# Designing a nanobody against a Roseiflexus nucleotidyl transferase domain protein

The target is a polymerase nucleotidyl transferase domain-containing protein from Roseiflexus.

Target sequence: MADADGPGAGAPLRVPQGMTPEQFRSFASAVRNGAGHLGSDIRVQGSRTAGTARPDSDIDIAIRVSPERFNQLIRERFGTPNPGSAKEHTMLHALEERFGYPVDISVIREGGPFDRGPWVPLPNE

Starting nanobody, numbered sequentially along the chain: EVQLAESGGGLVEPGGSLRLSCAASGRISDRYILGWGRQAPGKQRELVATISADGEIDYVDSVKGRFTISRDNAKNTVYLQMNSLKPEDTAVYYCNALNLGLGPGGVSSWGQGTQVTVSS

All structures and binding effects here are computed estimates, and none has been tested by experiment.

## CDR1 and the CDR3 loop

Round 1. Each edit is judged against the reference, the best design so far, initially the starting nanobody. The binder's Leu34, in CDR1, only grazes the target's Phe78. Should lysine in place of Leu34 be avoided?

Prediction: Yes, modelled binding drops. Lysine also grazes Phe78, while the binder's Leu98 loses its packing on the target's Ile74 and Pro83. The charge may disturb the support beneath CDR3. Leu34 stays.

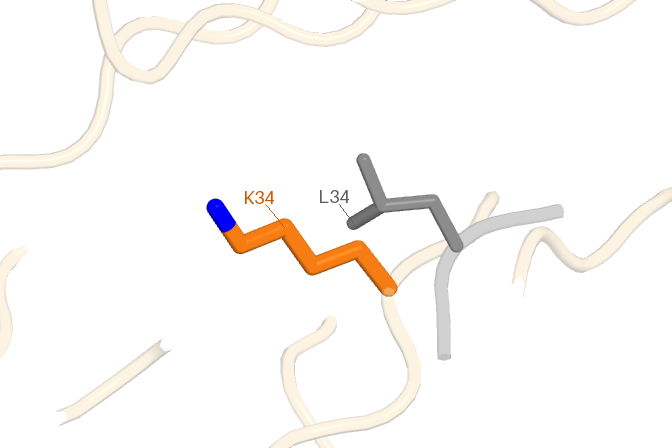
Lysine in place of Leu34, with no target residue near enough to draw; close-ups show old side chains in gray, new ones in orange and target residues in blue. Each close-up shows one of several predicted models, with close polar atoms joined by dashes; a bond that most other predictions lack is treated as absent in the text.

Round 2. The binder's Gly101, in CDR3, lightly touches the target's Arg77 and strand residues Ile105 to Val107. Is the variant with arginine in place of Gly101 better, worse or tied?

Prediction: Better, by computed binding. Arginine forms a salt bridge with the target's Asp104, while the binder's Arg31 loses its bonds to Asp104 and Ser106. The binder's Leu102 gains packing on the target's Leu38. Since one salt bridge replaces another, the benefit may come from steadying a flexible loop. Arg101 joins the reference.

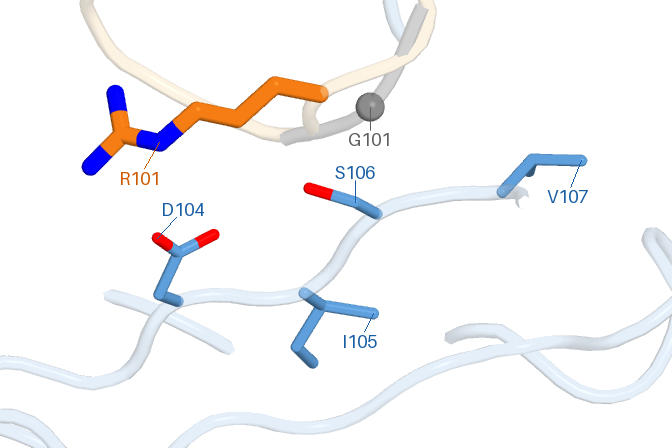
Arginine in place of Gly101, beside the target's Asp104, Ile105, Ser106 and Val107.

Round 3. The binder's Leu98, in CDR3, packs against the target's Ile74, Arg77, Phe78 and Pro83. Is binding lower or higher with glutamine in place of Leu98?

Prediction: Higher, in the model. Glutamine only brushes Ile74, Arg77 and Phe78, and the binder's Thr50 loses its packing on Phe78. These thinner contacts do not explain the gain. Gln98 is carried forward.

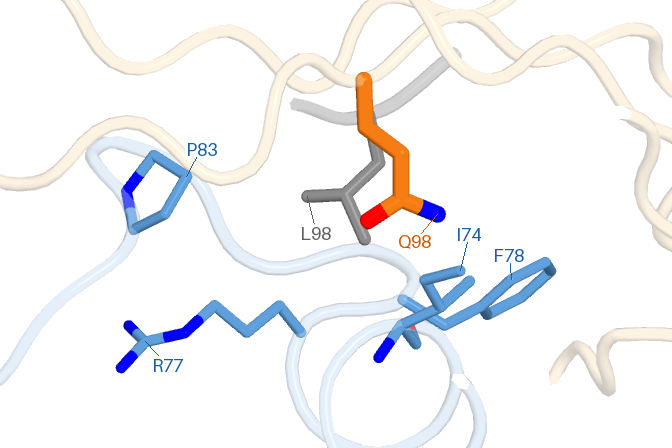
Glutamine in place of Leu98, with the target's Ile74, Arg77, Phe78 and Pro83.

Round 4. The binder's Gly103, in CDR3, makes slight contact with the target's Pro83, His89 and Leu92. With phenylalanine in place of Gly103, is this a worse binder than the reference?

Prediction: Yes, it is expected to bind far worse. The ring packs on His89 and Leu92, and its backbone hydrogen-bonds to the target's Ile105, but the binder's Leu100 loses its backbone bond to the target's Val107. The loop may need glycine's small size or backbone freedom, and Gly103 stays.

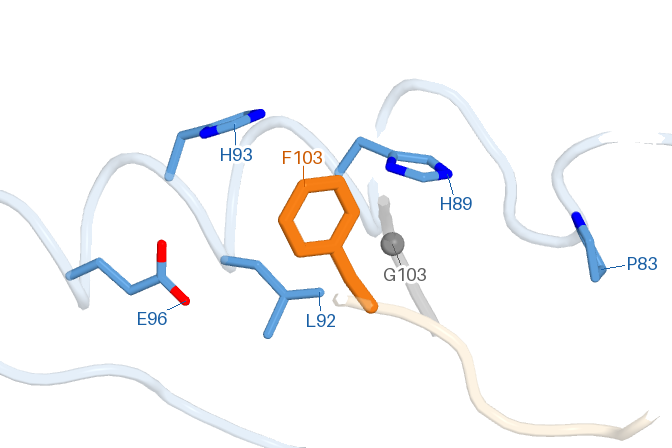
Phenylalanine in place of Gly103, near the target's Pro83, His89 and Leu92.

Round 5. The binder's Arg101 forms a salt bridge with the target's Asp104. Is glutamate in place of Arg101 harmful or helpful?

Prediction: Neither, apparently; computed binding is about the same. Glutamate loses the bridge and merely skims the target's Arg77, Ile105 and Ser106. Tolerance of a reversed charge suggests that the bridge contributes little. The reference keeps Arg101.

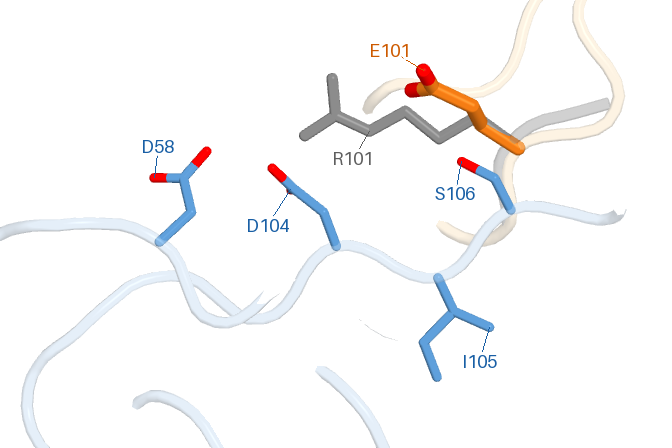
Glutamate in place of Arg101, beside the target's Asp104, Ile105 and Ser106.

Round 6. The binder's Leu100, in CDR3, packs on the target's Phe70 and Ile74, and its backbone hydrogen-bonds to that of Val107. Might the variant with lysine in place of Leu100 bind more poorly?

Prediction: Yes, much poorer binding is expected. The variant cannot be placed reliably on the target, so its contacts are unknown. Burying a charge among these nonpolar side chains is probably costly. Leu100 stays.

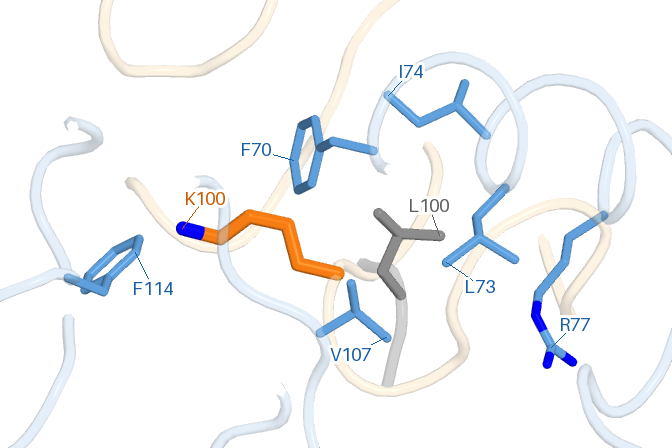
Lysine in place of Leu100, overlaid on the reference's pose among the target's Phe70, Leu73, Ile74 and Val107.

## CDR2 and the later part of CDR3

Round 7. The binder's Glu56, in CDR2, lies against the target's Arg109 and forms a salt bridge with it. Should tyrosine in place of Glu56 be avoided?

Prediction: No, it boosts modelled binding. Tyrosine still packs on Arg109 and also reaches the target's helix at Pro67, Phe70 and Asn71. Both it and the binder's Asp58 gain a hydrogen bond to Asn71. A broad ring with a polar tip seems to suit this mixed surface better than a charge does. Tyr56 joins the reference.

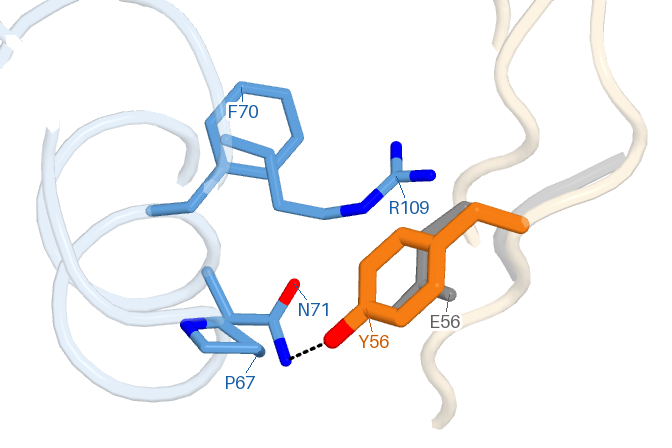
Tyrosine in place of Glu56, with the target's Pro67, Phe70, Asn71 and Arg109.

Round 8. The binder's Ser108, late in CDR3, hydrogen-bonds to the target's backbone at Phe78 and Thr80. Which tag fits asparagine in place of Ser108: better, worse or tie?

Prediction: A tie in computed binding. Asparagine keeps the bond to Thr80 but not to Phe78, suggesting that either small polar side chain serves here. Ser108 stays.

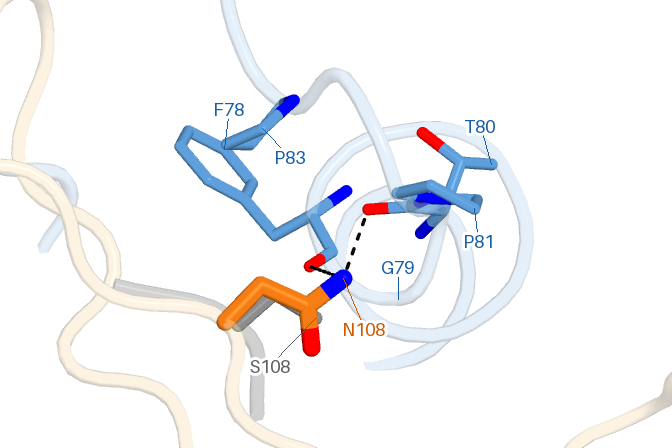
Asparagine in place of Ser108, near the target's Phe78, Gly79 and Thr80.

Round 9. The binder's Gly103 sits in faint contact with the target's His89 and Leu92. Does tryptophan in place of Gly103 lower or raise binding?

Prediction: Modelled binding is much lower. Tryptophan packs widely, on the target's His89, Leu92, His93, Glu96, Val103 and Ile105, and adds hydrogen bonds. The binder's Leu102, however, loses contact with the target's Glu88. As with phenylalanine, the extra contacts may come at the price of a strained loop. Gly103 stays.

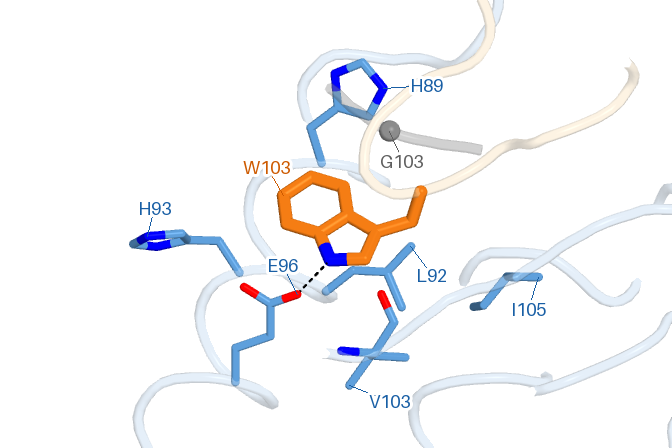
Tryptophan in place of Gly103, among the target's His89, Leu92, His93, Glu96, Val103 and Ile105.

## CDR3 along the target's strand

Round 10. The binder's Leu102 packs on the target's Leu38, Phe78, Glu88 and Ile105, and forms a backbone hydrogen bond with Ile105. Does histidine in place of Leu102 make a worse binder than the reference?

Prediction: Yes, it should bind far worse. Histidine keeps Leu38 and the backbone bond, and hydrogen-bonds to Glu88, but no longer packs on Phe78 or Ile105. A polar ring probably fills this largely nonpolar site poorly. Leu102 stays.

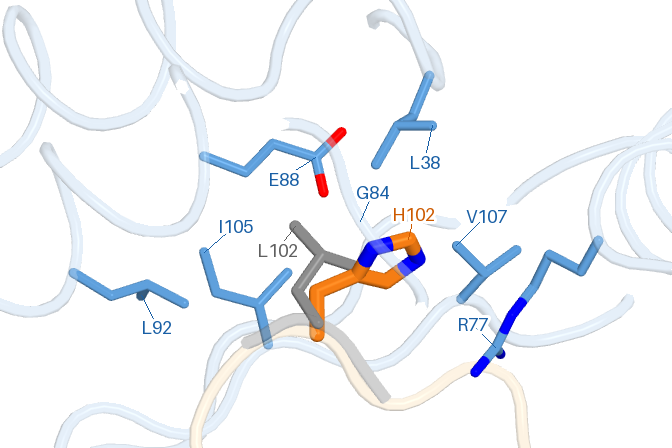
Histidine in place of Leu102, with the target's Leu38, Glu88 and Ile105.

Round 11. The binder's Arg101 still pairs with the target's Asp104. Is lysine in place of Arg101 harmful or helpful?

Prediction: Apparently neither, for modelled binding. Lysine preserves the salt bridge. With arginine, lysine and glutamate all comparable, having a side chain here may matter more than its charge. Arg101 stays.

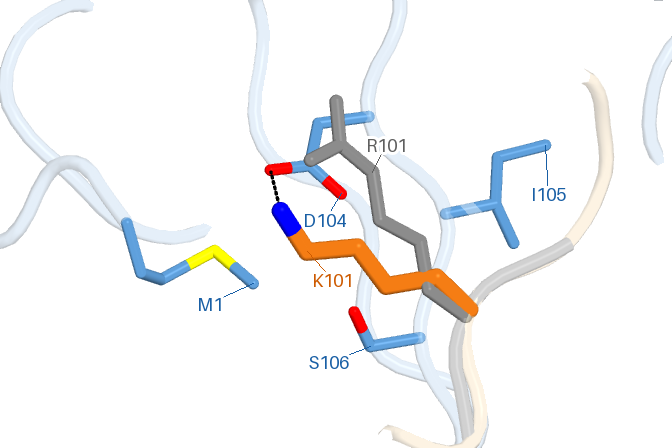
Lysine in place of Arg101, beside the target's Asp104, Ile105 and Ser106.

Round 12. The binder's Leu102 rests among the target's Leu38, Phe78, Glu88 and Ile105. Might tyrosine in place of Leu102 be expected to weaken binding?

Prediction: Yes, poorer binding is expected. Tyrosine keeps the backbone bond and most of the packing, and adds the target's Arg77 and Val107, but loses Phe78. Both rings tried here also cost the binder's Gln98 its packing on Phe78 and its Asp58 the hydrogen bond to Asn71. They seem to shift the wider fit, and Leu102 stays.

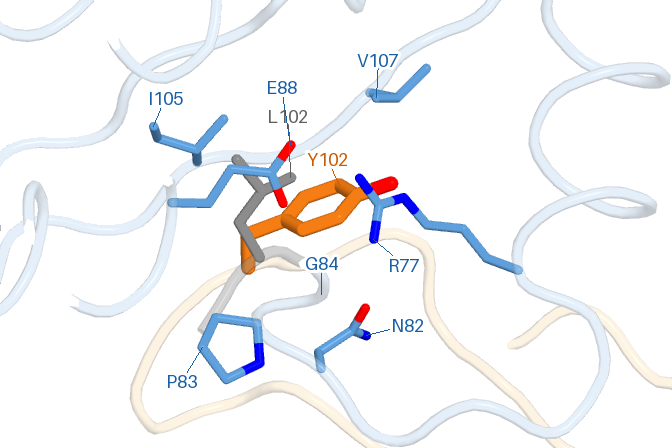
Tyrosine in place of Leu102, near the target's Arg77, Glu88, Ile105 and Val107.

## The target's helix around Phe70 and Asn71

Round 13. The binder's Asp58, in CDR2, hydrogen-bonds to the target's Asn71 and forms a salt bridge with Arg75. Should threonine in place of Asp58 be avoided?

Prediction: Not necessarily; the computed effect is neutral. Threonine hydrogen-bonds to both residues, although the binder's Tyr56 loses its hold on Asn71. An uncharged polar group seems adequate here. The reference keeps Asp58.

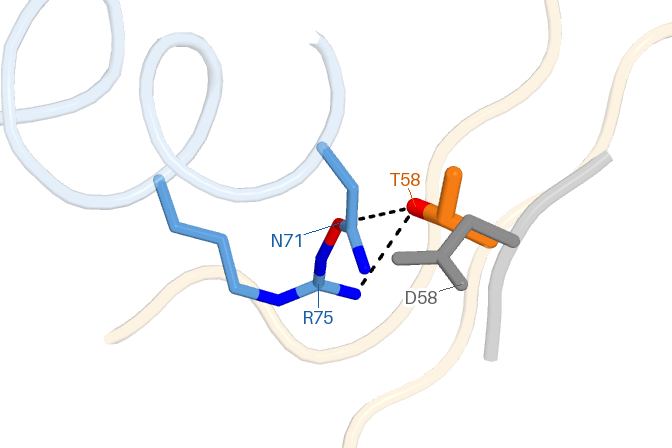
Threonine in place of Asp58, with the target's Asn71 and Arg75.

Round 14. The binder's Leu100 now packs on the target's Phe70, Ile74 and Phe78, with its backbone bonded to Val107. Is the variant with isoleucine in place of Leu100 better, worse or tied?

Prediction: Worse, in modelled binding. Isoleucine keeps Phe70 and the backbone bond, and packs on Val107, but loses Ile74 and Phe78. It branches closer to the backbone than leucine, so shape probably matters alongside hydrophobicity. Leu100 stays.

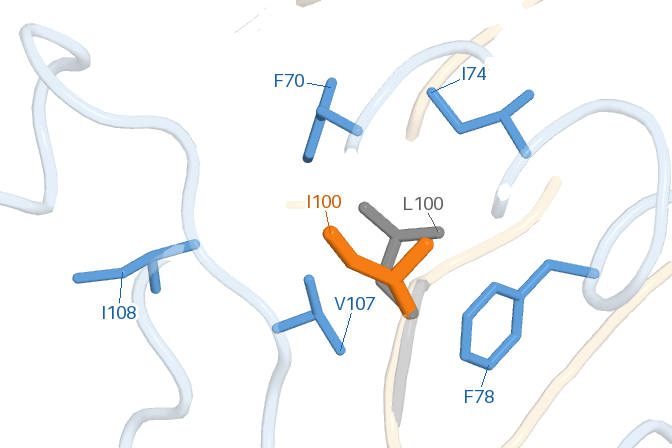
Isoleucine in place of Leu100, among the target's Phe70, Ile74, Phe78 and Val107.

Round 15. The binder's Tyr56 packs on the target's Pro67, Phe70, Asn71 and Arg109, and hydrogen-bonds to Asn71. Is binding lower or higher with aspartate in place of Tyr56?

Prediction: Lower, in the model. Aspartate forms a salt bridge with Arg109 but gives up the helix contacts, and the binder's Asp58 loses its bond to Asn71. Both acidic residues trail tyrosine, suggesting that covering the helix is worth more than pairing charges. Tyr56 stays.

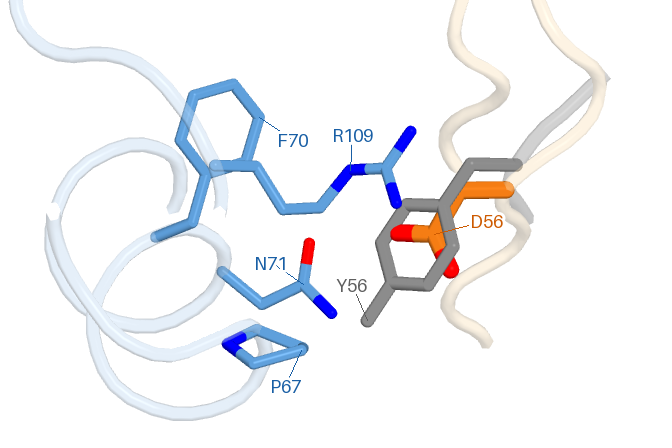
Aspartate in place of Tyr56, with the target's Pro67, Phe70, Asn71 and Arg109.

## What this target wants from a binder

The best design overall carries arginine in place of Gly101, glutamine in place of Leu98 and tyrosine in place of Glu56. It is predicted to bind far better than the starting nanobody, with a confidently modelled interface.

Final sequence: EVQLAESGGGLVEPGGSLRLSCAASGRISDRYILGWGRQAPGKQRELVATISADGYIDYVDSVKGRFTISRDNAKNTVYLQMNSLKPEDTAVYYCNAQNLRLGPGGVSSWGQGTQVTVSS

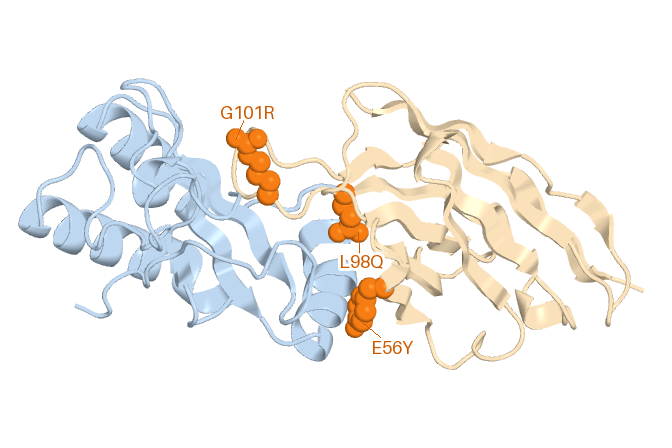
The final complex, with the target in pale blue, the binder in pale orange and side chains that differ from the start as orange spheres.

The predictions favor leucine at binder positions 100 and 102. Their backbones pair with the target's strand at Val107 and Ile105, while their side chains cover nonpolar residues including Leu38, Phe70, Ile74 and Phe78. In CDR2 they favor tyrosine at 56, spanning the target's helix and Arg109, and a polar partner for Asn71 and Arg75 at 58, either aspartate or threonine.

Binder position 101 accepts long side chains of either charge, and 108 accepts serine or asparagine. Glutamine is preferred to leucine at 98, for reasons the contacts leave open.

The predictions argue against lysine at 34 or 100, isoleucine at 100, histidine or tyrosine at 102 and acidic residues at 56. They also favor keeping Gly103, where bulky aromatic rings add contacts yet sharply weaken modelled binding.